A tyrosine on a helix stands out in this site, which combines hydrophobic side chains with acidic residues and serines. The target is a plasmid stabilization system protein from Flavobacteriaceae, and the binder is an antibody Fv. Every structure and binding effect described here is computed; none is measured.

Target sequence: MNVEITEIAEKTFYQIISNYNDSKSAKFSSQTLSVIQMIAQNNHIGSKYKKTCFRKFLISNQVYLFYTIEKQTIYIALFWDNKRNPTELDVILNF

Starting design: VH: QVQLVQSGAEVKKPGASVKVSCKAFGYRFTVYYIHWVRQAPGQGLEWVGWILPRNGDTNYAQKFQGRVTMTRDTSISTAYMELSRLRSDDTAVYYCARRLLGEFPLDIWGQGTMVTVSS VL: DIQMTQSPSSVSASVGDRVTIACRASESISGALNWYQQRPGKAPQLLIYAASNLQSGVPSRFSGSGSGTDFTLTINSLQPEDFATYYCQQYKRYPYTFGGGTKLEIK

The two are predicted to dock like this:
């Protein structure tokens, strides 16, 4: 199972951890990698997001991983902090 | 199959330069950082630096600053590490390895390239 | 730079034994530590990430523990294929640094 990440997903990952101390940043990173490995084993464990092609999976109390699966590849589309304005989420996902 | 395949062994004289290649297979080259790590004969591992193929950004260990240059050619999914002004203590196996994000581990390693510096 | 000290530098053990390898950081790295296995003539392979998480495909006889400055890799029920050198690596800040390695020899 291959893993790819968009520039937006990479940006949002670093934006989220920029407010974390070293311990919380390390924990979030390990939780993220664990979730990616779980998705590789079971591609549909995330919840379908509305009528889009995206699925979401909770990484921590307030942060979701948004992803799609295509041709044996996990596409990480976005790291979403639930404290952000939810109208931004639909704009980001629609490109 | 996800893999990193490196160029063959090199023998160089002191003062010369070497350029090692690392070709990526089975994944999208631009989304993973490529790290370079070396191992002198009978010794442990030493981090040299990384390149992000998407934009060419690099980060070098201070020990190598000014002597190392990391580049890439995204059209052939290949990263390069060039080390200049070689000296005998640069004799090592040079590995490339990939990383998805800044706090992730090095999950796939190339087979290594032996660089021997001798007069 | 963060200094990583491994002990022992080598250990000889029998198949079925429990082996423990220690790694100590010169300052707190919280949980920012990986473990790699290097078999003779091969590239390193990831075993453990973030101190205690098994990489996919790694046998459950491997485990990692620790936080702060003191970390341990444990191999339960040692197998012949576990003959290798083991390296810890910190990633709290650059430059990444590795322990000196622990060579495990099977009797």
């Amino acid at each position: 199972m291959n893993v790819e990440i968009t520039e937006i997903a990479e940006k949002t990952f670093y934006q989220i951890i920029s407010n974390y101390n070293d311990s919380k940043s390390a924990k979030f990173s390990s939780q993220t990698l664990s979730v990616i490995q779980m998705i590789a084993q079971n591609n549909h464990i995330g919840s379908k997001y509305k009528k889009t092609c995206f699925r979401k999976f909770l990484i921590s109390n307030q942060v979701y991983l948004f992803y799609t699966i295509e041709k044996q590849t996990i596409y990480i589309a976005l790291f979403w902090d639930n404290k952000r304005n939810p109208t931004e989420l639909d704009v980001i996902l629609n490109f | 199959q996800v893999q990193l395949v490196q160029s063959g062994a090199e023998v160089k004289k002191p003062g010369a330069s070497v350029k090692v290649s690392c070709k990526a297979f089975g994944y999208r080259f631009t989304v993973y950082y490529i790290h370079w790590v070396r191992q002198a004969p009978g010794q442990g591992l030493e981090w040299v630096g990384w390149i992000l193929p998407r934009n060419g950004d690099t980060n070098y260990a201070q020990k190598f600053q000014g002597r190392v240059t990391m580049t890439r050619d995204t059209s052939i999914s290949t990263a390069y590490m060039e080390l200049s002004r070689l000296r005998s203590d640069d004799t090592a196996v040079y590995y490339c390895a990939r990383r998805l994000l800044g706090e992730f581990p090095l999950d796939i390693w190339g087979q290594g390239t032996m660089v021997t510096v001798s007069s | 730079d963060i200094q990583m000290t491994q002990s022992p530098s080598s250990v000889s053990a029998s198949v079925g034994d429990r082996v423990t390898i220690a790694c100590r950081a010169s300052e707190s790295i919280s949980g920012a530590l990986n473990w790699y296995q290097q078999r003779p003539g091969k590239a390193p392979q990831l075993l453990i990430y973030a101190a205690s998480n098994l990489q996919s495909g790694v046998p459950s006889r491997f485990s990692g523990s620790g936080s702060g400055t003191d970390f341990t890799l444990t191999i339960n029920s040692l197998q012949p294929e576990d003959f290798a050198t083991y390296y810890c690596q910190q990633y709290k800040r650059y430059p990444y640094t590795f322990g000196g390695g622990t060579k495990l020899e099977i009797k």

Numbering runs sequentially along each chain and follows no antibody scheme. Binder residues are labelled VH or VL, and unlabelled residue numbers belong to the target. Each trial mutates the incumbent, the best design so far, and is compared with it.

## Trial 1: CDR-H1 and CDR-L2

Q: Is the VH Y32→L + VL Q55→S variant a weaker or stronger partner for the target?

A: Much weaker, the prediction says. In the incumbent, VH Y32 hydrogen-bonds to the backbone of target V3, and VL Q55 to target Q37. The variant cannot be placed reliably. Leucine lacks a hydroxyl and serine is probably too short, but their effects cannot be separated.

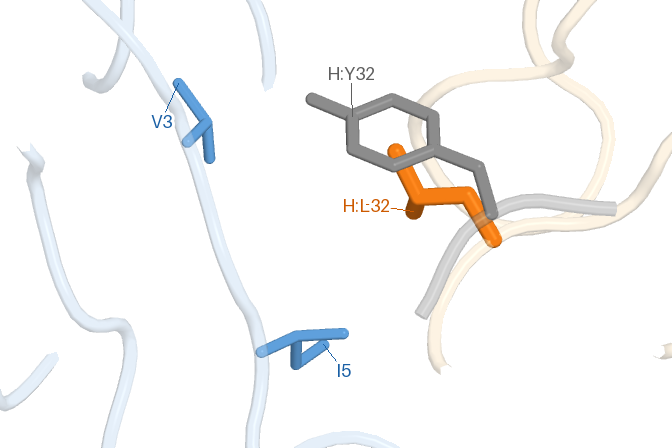
VH Y32→L is overlaid on the incumbent's pose near target V3 and I5, with the old side chain gray, the new one orange and target residues blue. Here and below, any dashes link polar atoms that lie close in one sampled model; the text goes by what most predictions agree on, which may be fewer bonds.

## Trial 2: VH position 104

Q: Should I expect VH F104→T to leave binding intact, or change it?

A: Expect a large change for the worse. VH F104, in CDR-H3, rests against S29, T32, L33 and I36 along a target helix. With threonine, no dependable binding arrangement emerges, presumably because a small polar side chain cannot cover that surface.

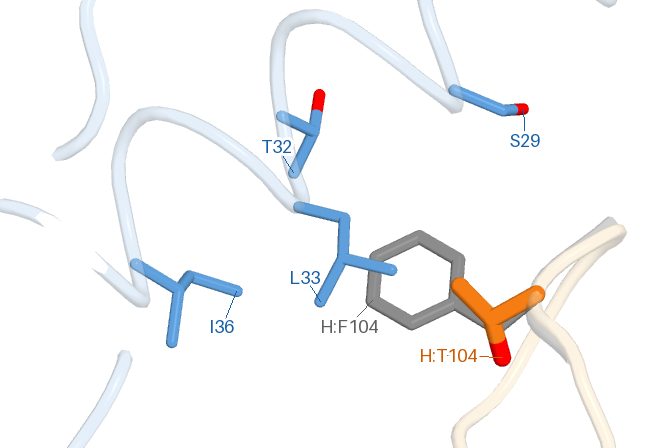
VH F104→T is overlaid on the incumbent's pose beside target S29, T32, L33 and I36.

## Trial 3: CDR-H2 and CDR-H3

Q: What is the predicted binding consequence of VH R54→D + VH F104→T?

A: Decline, and a steep one. VH R54 forms salt bridges with target E7 and E10, which aspartate would probably repel. The variant's placement is uncertain, however, and VH F104→T is already damaging alone, so the cost of the charge reversal remains unknown.

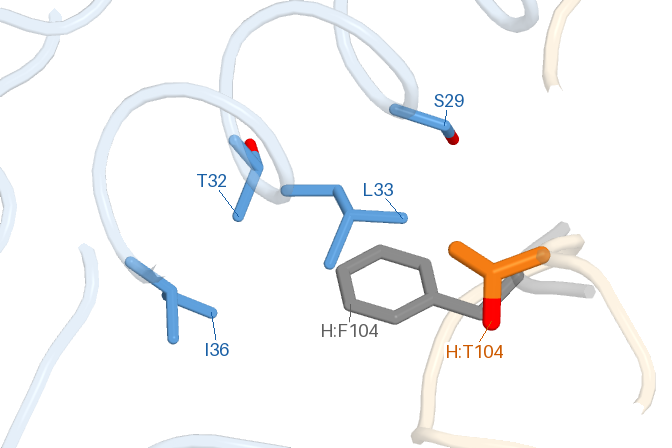
VH F104→T is superimposed on the incumbent's pose near target S29, T32, L33 and I36.

## Trial 4: VH position 31

Q: Is VH V31→W predicted to be affinity-enhancing, affinity-reducing or affinity-neutral?

A: Strongly affinity-reducing. VH V31, in CDR-H1, lies against E4 and I5 on a target strand. The tryptophan variant yields no trustworthy complex, suggesting that the indole is too bulky for this spot.

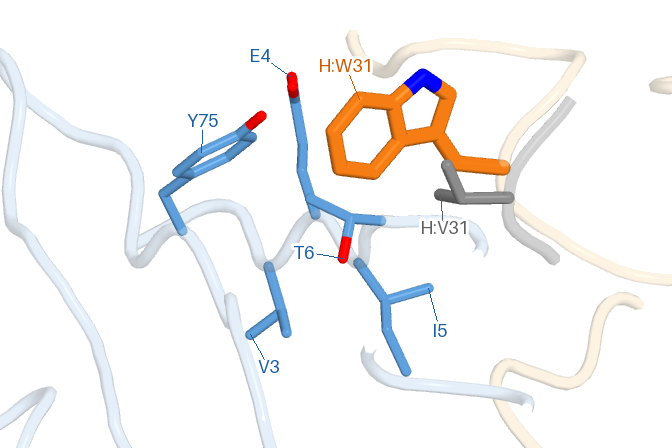
VH V31→W is shown with target V3, E4, I5, T6 and Y75.

## Trial 5: VH positions 52 and 103

Q: What consequence does VH L52→R + VH E103→H have for binding?

A: Predicted binding becomes much stronger, and this variant becomes the incumbent. VH L52 only grazes target E10, whereas arginine forms a salt bridge with it. VH H103 trades the glutamate's hydrogen bonds to S25 and the A26 backbone for packing against S25, A26 and S29. Hydrogen bonds also appear from the VH G102 backbone to S29 and from VL S30 to S23. Both mutations make the binder less negative, which may suit this acidic site, but neither is tested alone.

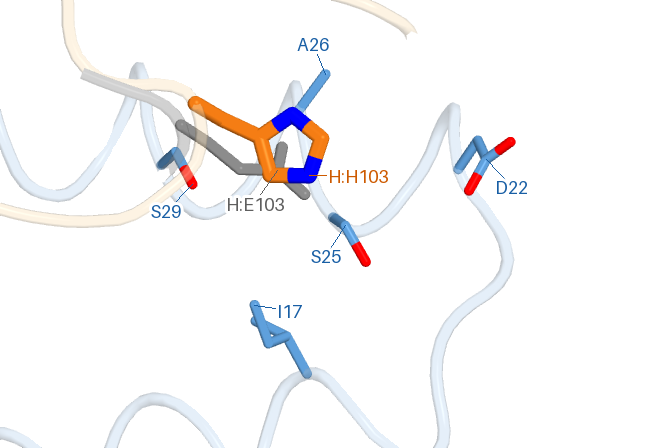
VH E103→H is shown with target I17, D22, S25, A26 and S29.

## Trial 6: CDR-H3 and CDR-L1

Q: Does VH L101→Y + VL S30→N make a weaker or stronger partner?

A: A far weaker one, as modelled. VH L101 nestles among target I5, E10, F13 and F79, while VL S30 hydrogen-bonds to S23. The variant has no convincing bound position. Tyrosine may crowd the largely hydrophobic patch, though asparagine could also contribute.

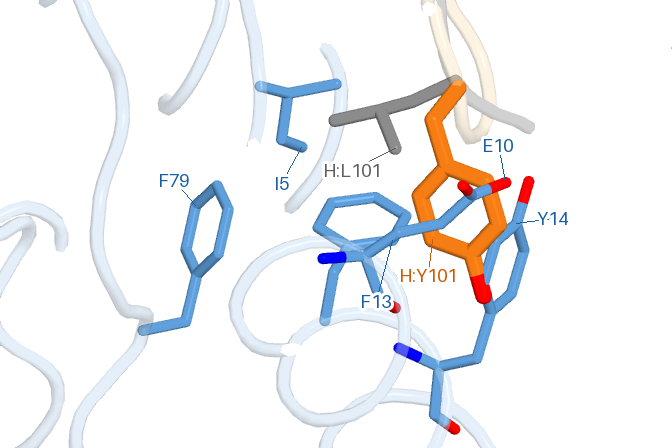
VH L101→Y is overlaid on the incumbent's pose among target I5, E10, F13, Y14 and F79.

## Trial 7: VH position 31

Q: Should I expect binding to stay as it is with VH V31→P, or change?

A: Expect a change for the better, and proline is carried forward. It keeps valine's contact with target I5 but gives up E4. Target Y14 gains packing from VH Y33 and a hydrogen bond from VH R99, and the backbone bond to S29 passes from VH G102 to VH H103. Contacts of VH H103 with S25 and VL S30 with S23 lapse. Compact proline may fit where tryptophan does not, and may also stiffen CDR-H1.

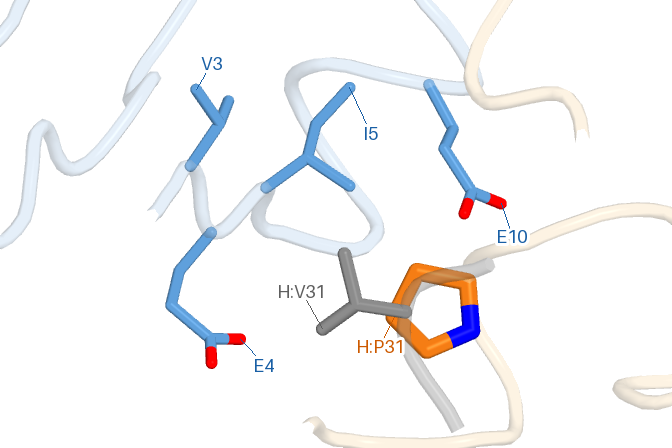
VH V31→P is shown with target V3, E4, I5 and E10.

## Trial 8: CDR-H1 and CDR-H3

Q: Which word describes the computed binding consequence of VH Y32→H + VH L101→D?

A: Decline, by a wide margin. Histidine may not reach the target V3 backbone as VH Y32 does, and aspartate would bring a charge to where VH L101 meets I5, E10, F13 and F79. Either could be responsible, and the modelled complex is too uncertain to say more.

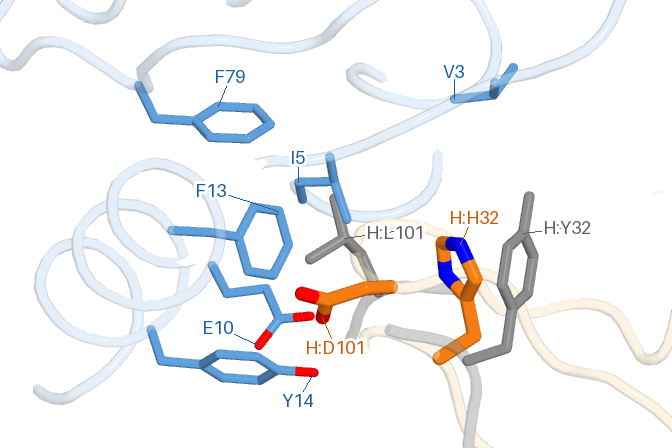
VH Y32→H + VH L101→D is overlaid on the incumbent's pose near target V3, I5, E10, F13, Y14 and F79.

## Trial 9: CDR-H3 and the VL framework

Q: Does VH L101→F + VL Y49→K enhance, reduce or preserve predicted affinity?

A: It reduces it sharply. VL Y49 lies against target L33, S34 and Q37 and hydrogen-bonds to Q37, a role that flexible lysine may fill poorly. Phenylalanine stays hydrophobic but may overfill the space VH L101 occupies by I5, F13 and F79. No reliable arrangement emerges, and neither mutation can be singled out.

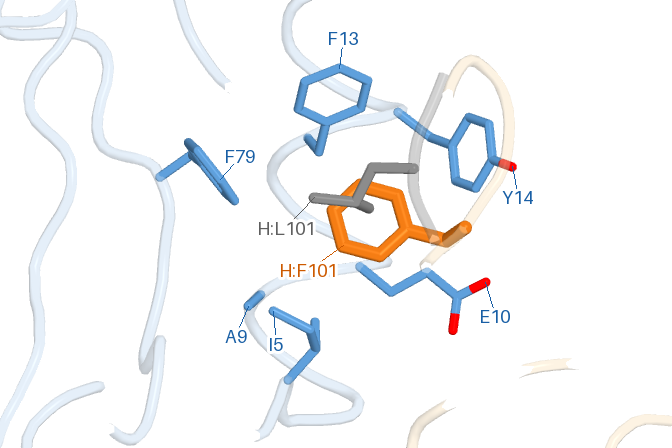
VH L101→F is shown with target I5, A9, E10, F13, Y14 and F79.

## Trial 10: VH position 102

Q: What does VH G102→R do to binding?

A: Predicted binding is essentially unchanged, so the incumbent stays. Arginine keeps glycine's backbone hydrogen bond to target Y14, adds another to S29, leans on Y14 and I17, and forms a salt bridge with D22. Among other shifts, Y14 loses its contacts with VH Y33 and VH R99. Gains and losses plausibly cancel.

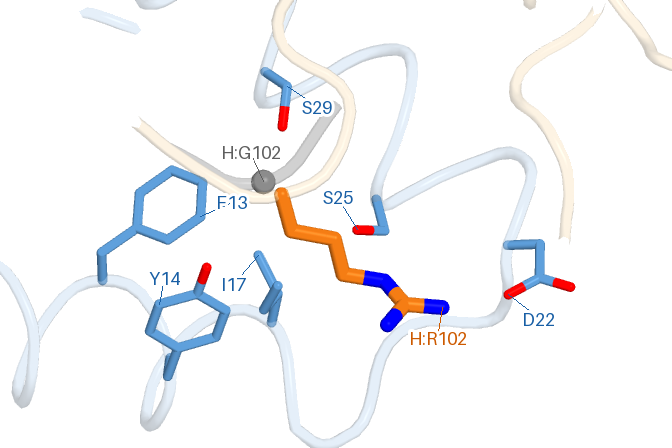
VH G102→R is shown with target F13, Y14, I17, D22, S25 and S29.

## Trial 11: VH position 54

Q: Is the VH R54→S variant a weaker or stronger partner?

A: Much weaker, by prediction. VH R54 lies along target E7 and pairs with the charges of E7 and E10, while serine merely brushes E10. These glutamates appear to need a long, positive side chain here, even with VH R52 nearby.

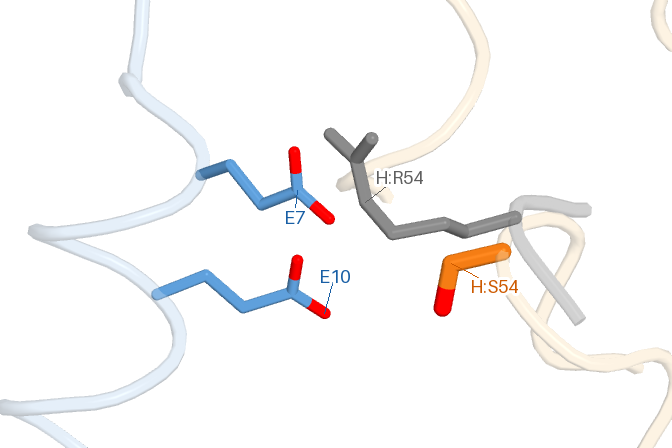
VH R54→S is shown with target E7 and E10.

## Trial 12: CDR-L2

Q: Should I expect VL A50→Y + VL S56→H to leave binding intact, or change it?

A: Expect it to stay about the same; neither mutation is kept. The original residues hardly reach the target. VL Y50 now covers target A26, K27 and S30, and VL H56 hydrogen-bonds to Q41. Hydrogen bonds from VH R99 to Y14 and from VL Y91 to target S30 disappear, perhaps offsetting the wider footprint.

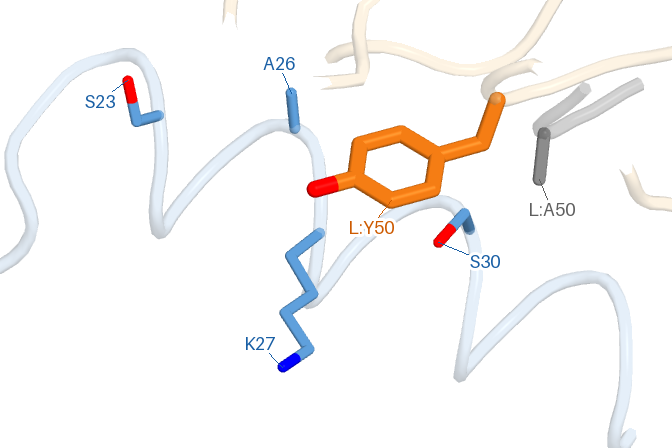
VL A50→Y is shown with target S23, A26, K27 and S30.

## Trial 13: CDR-H3 and CDR-L3

Q: What is the predicted binding consequence of VH G102→R + VL K92→L?

A: Improvement. Both mutations enter the incumbent. VH R102 again adds packing against Y14 and I17 and a backbone bond to S29, now without the D22 salt bridge. VL L92 touches D22 as lysine does, while VH H103 gains contact with D22 and a hydrogen bond to S25. Because arginine alone is neutral, VL K92→L makes the difference in this setting. Removing a positive charge may help accommodate the arginine, but leucine alone is untested.

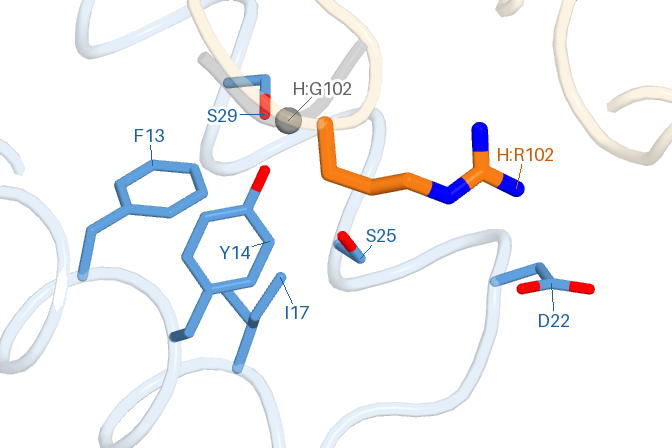
VH G102→R appears among target F13, Y14, I17, D22, S25 and S29.

## Trial 14: VH position 101

Q: Is VH L101→V affinity-enhancing, affinity-reducing or affinity-neutral?

A: Roughly affinity-neutral, as computed, and leucine stays. Valine retains target F13 and Y14 but no longer reaches I5 or F79. A smaller aliphatic side chain therefore seems sufficient at this CDR-H3 position.

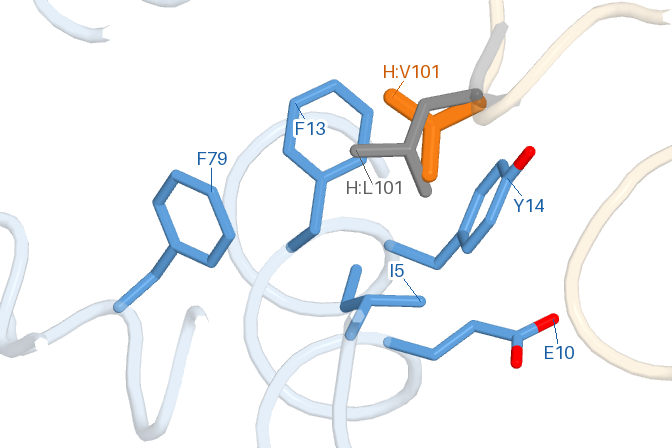
VH L101→V is shown with target I5, E10, F13, Y14 and F79.

## Trial 15: VH positions 33 and 104

Q: What consequence does VH Y33→R + VH F104→T have for binding?

A: Modelled binding becomes weaker. VH F104 spans target F13, S29, T32 and L33, whereas threonine reaches only L33. VH Y33 skims Y14, and its replacement finds no lasting partner. VH R54 also loses its hold on E7. Given trial 2, the missing phenyl ring is a likely cause, though the arginine's share is unknown.

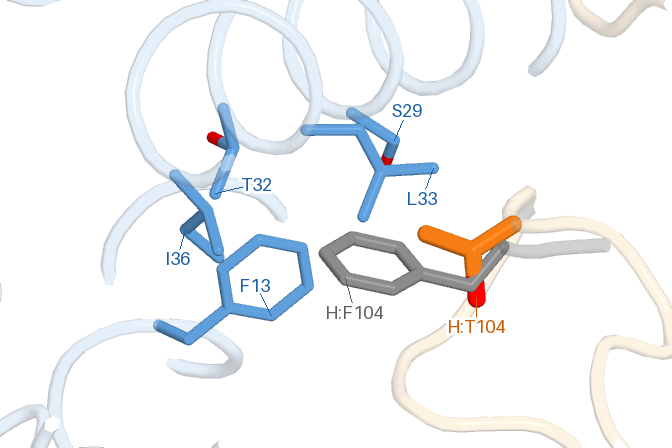
VH F104→T is shown with target F13, S29, T32, L33 and I36.

## Trial 16: VH position 52

Q: Does VH R52→D make a weaker or stronger partner?

A: Apparently neither, according to the prediction, and arginine stays. The salt bridge to target E10 vanishes, and aspartate makes no persistent contact. That bridge seems dispensable, perhaps because VH R54 also engages E10. This hints, without proving it, that VH E103→H matters more in trial 5.

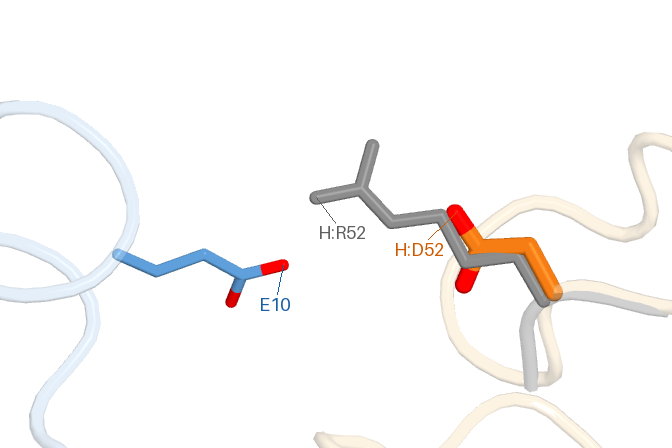
VH R52→D is shown with target E10.

## Trial 17: VH position 102 and VL position 92

Q: Should I expect VH R102→S + VL L92→H to leave binding intact, or change it?

A: Expect a change for the worse. Serine preserves the backbone bonds to Y14 and S29 and still touches Y14, but loses I17. VL H92 scarcely meets D22, and VH H103 loses its D22 contact and S25 hydrogen bond. Looser packing around I17 and D22 may explain the decline, which cannot be assigned to either mutation.

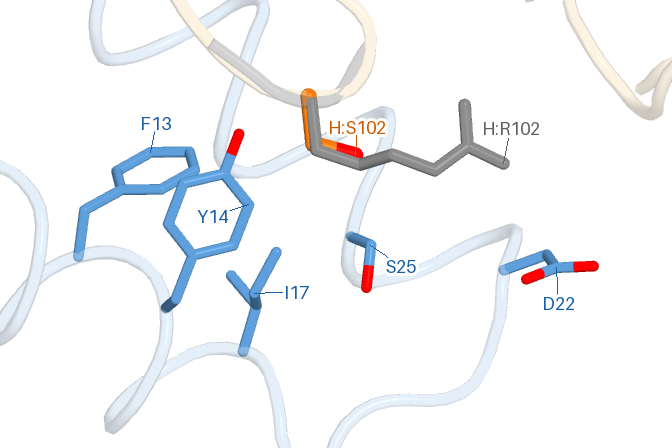
VH R102→S is shown with target F13, Y14, I17, D22 and S25.

## Trial 18: VH position 103

Q: What is the predicted binding consequence of VH H103→Y?

A: Negligible. Histidine stays. Both rings lie against target S25 and A26, but tyrosine hydrogen-bonds to D22 instead of S25. VL R93 gains a salt bridge with D22, while VH R102 loses I17. Either ring seems to suit this surface.

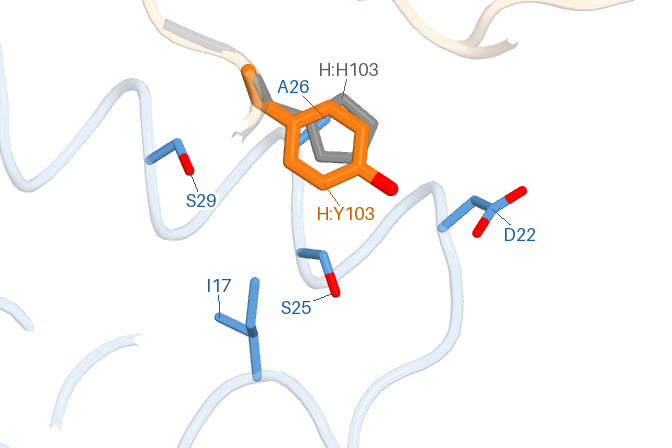
VH H103→Y is shown with target I17, D22, S25, A26 and S29.

## What the target wants

The best design overall comes from trial 13. It carries VH V31→P + VH L52→R + VH G102→R + VH E103→H + VL K92→L, has a confidently modelled interface, and is predicted to bind far better than the start.

Final design: VH: QVQLVQSGAEVKKPGASVKVSCKAFGYRFTPYYIHWVRQAPGQGLEWVGWIRPRNGDTNYAQKFQGRVTMTRDTSISTAYMELSRLRSDDTAVYYCARRLLRHFPLDIWGQGTMVTVSS VL: DIQMTQSPSSVSASVGDRVTIACRASESISGALNWYQQRPGKAPQLLIYAASNLQSGVPSRFSGSGSGTDFTLTINSLQPEDFATYYCQQYLRYPYTFGGGTKLEIK

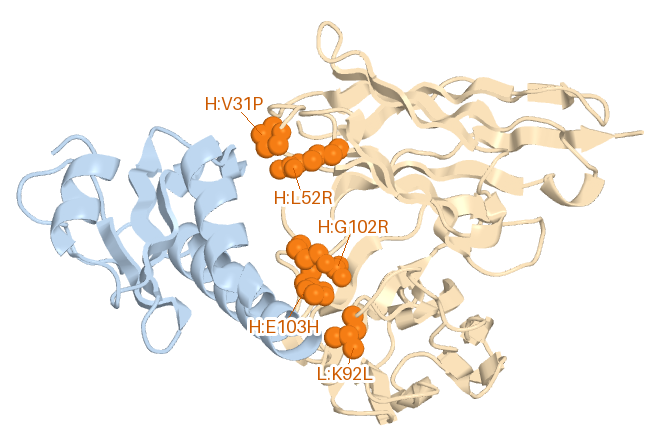
The whole final complex shows the target in pale blue and the binder in pale orange, with side chains that differ from the start as orange spheres.

The predictions most clearly favor a large hydrophobic side chain at VH 104, against target F13 and L33, and a long positive one at VH 54, facing E7 and E10. They prefer a compact residue at VH 31 beside I5, with proline ahead of valine.

With less certainty, they favor leucine or valine at VH 101 against F13 and Y14, histidine or tyrosine at VH 103 over S25 and A26, and VH R102 paired with VL L92 near I17 and D22. VH Y32, VL Y49 and VL Q55 seem worth keeping for their hydrogen bonds to the V3 backbone or Q37, although each is mutated only alongside another residue. VH 52 tolerates either charge, and extra CDR-L2 contacts bring no evident gain.

The predictions argue against tryptophan at VH 31 and small polar residues at VH 54 or VH 104. Paired mutations also suggest avoiding aromatic or acidic residues at VH 101 and glutamate at VH 103.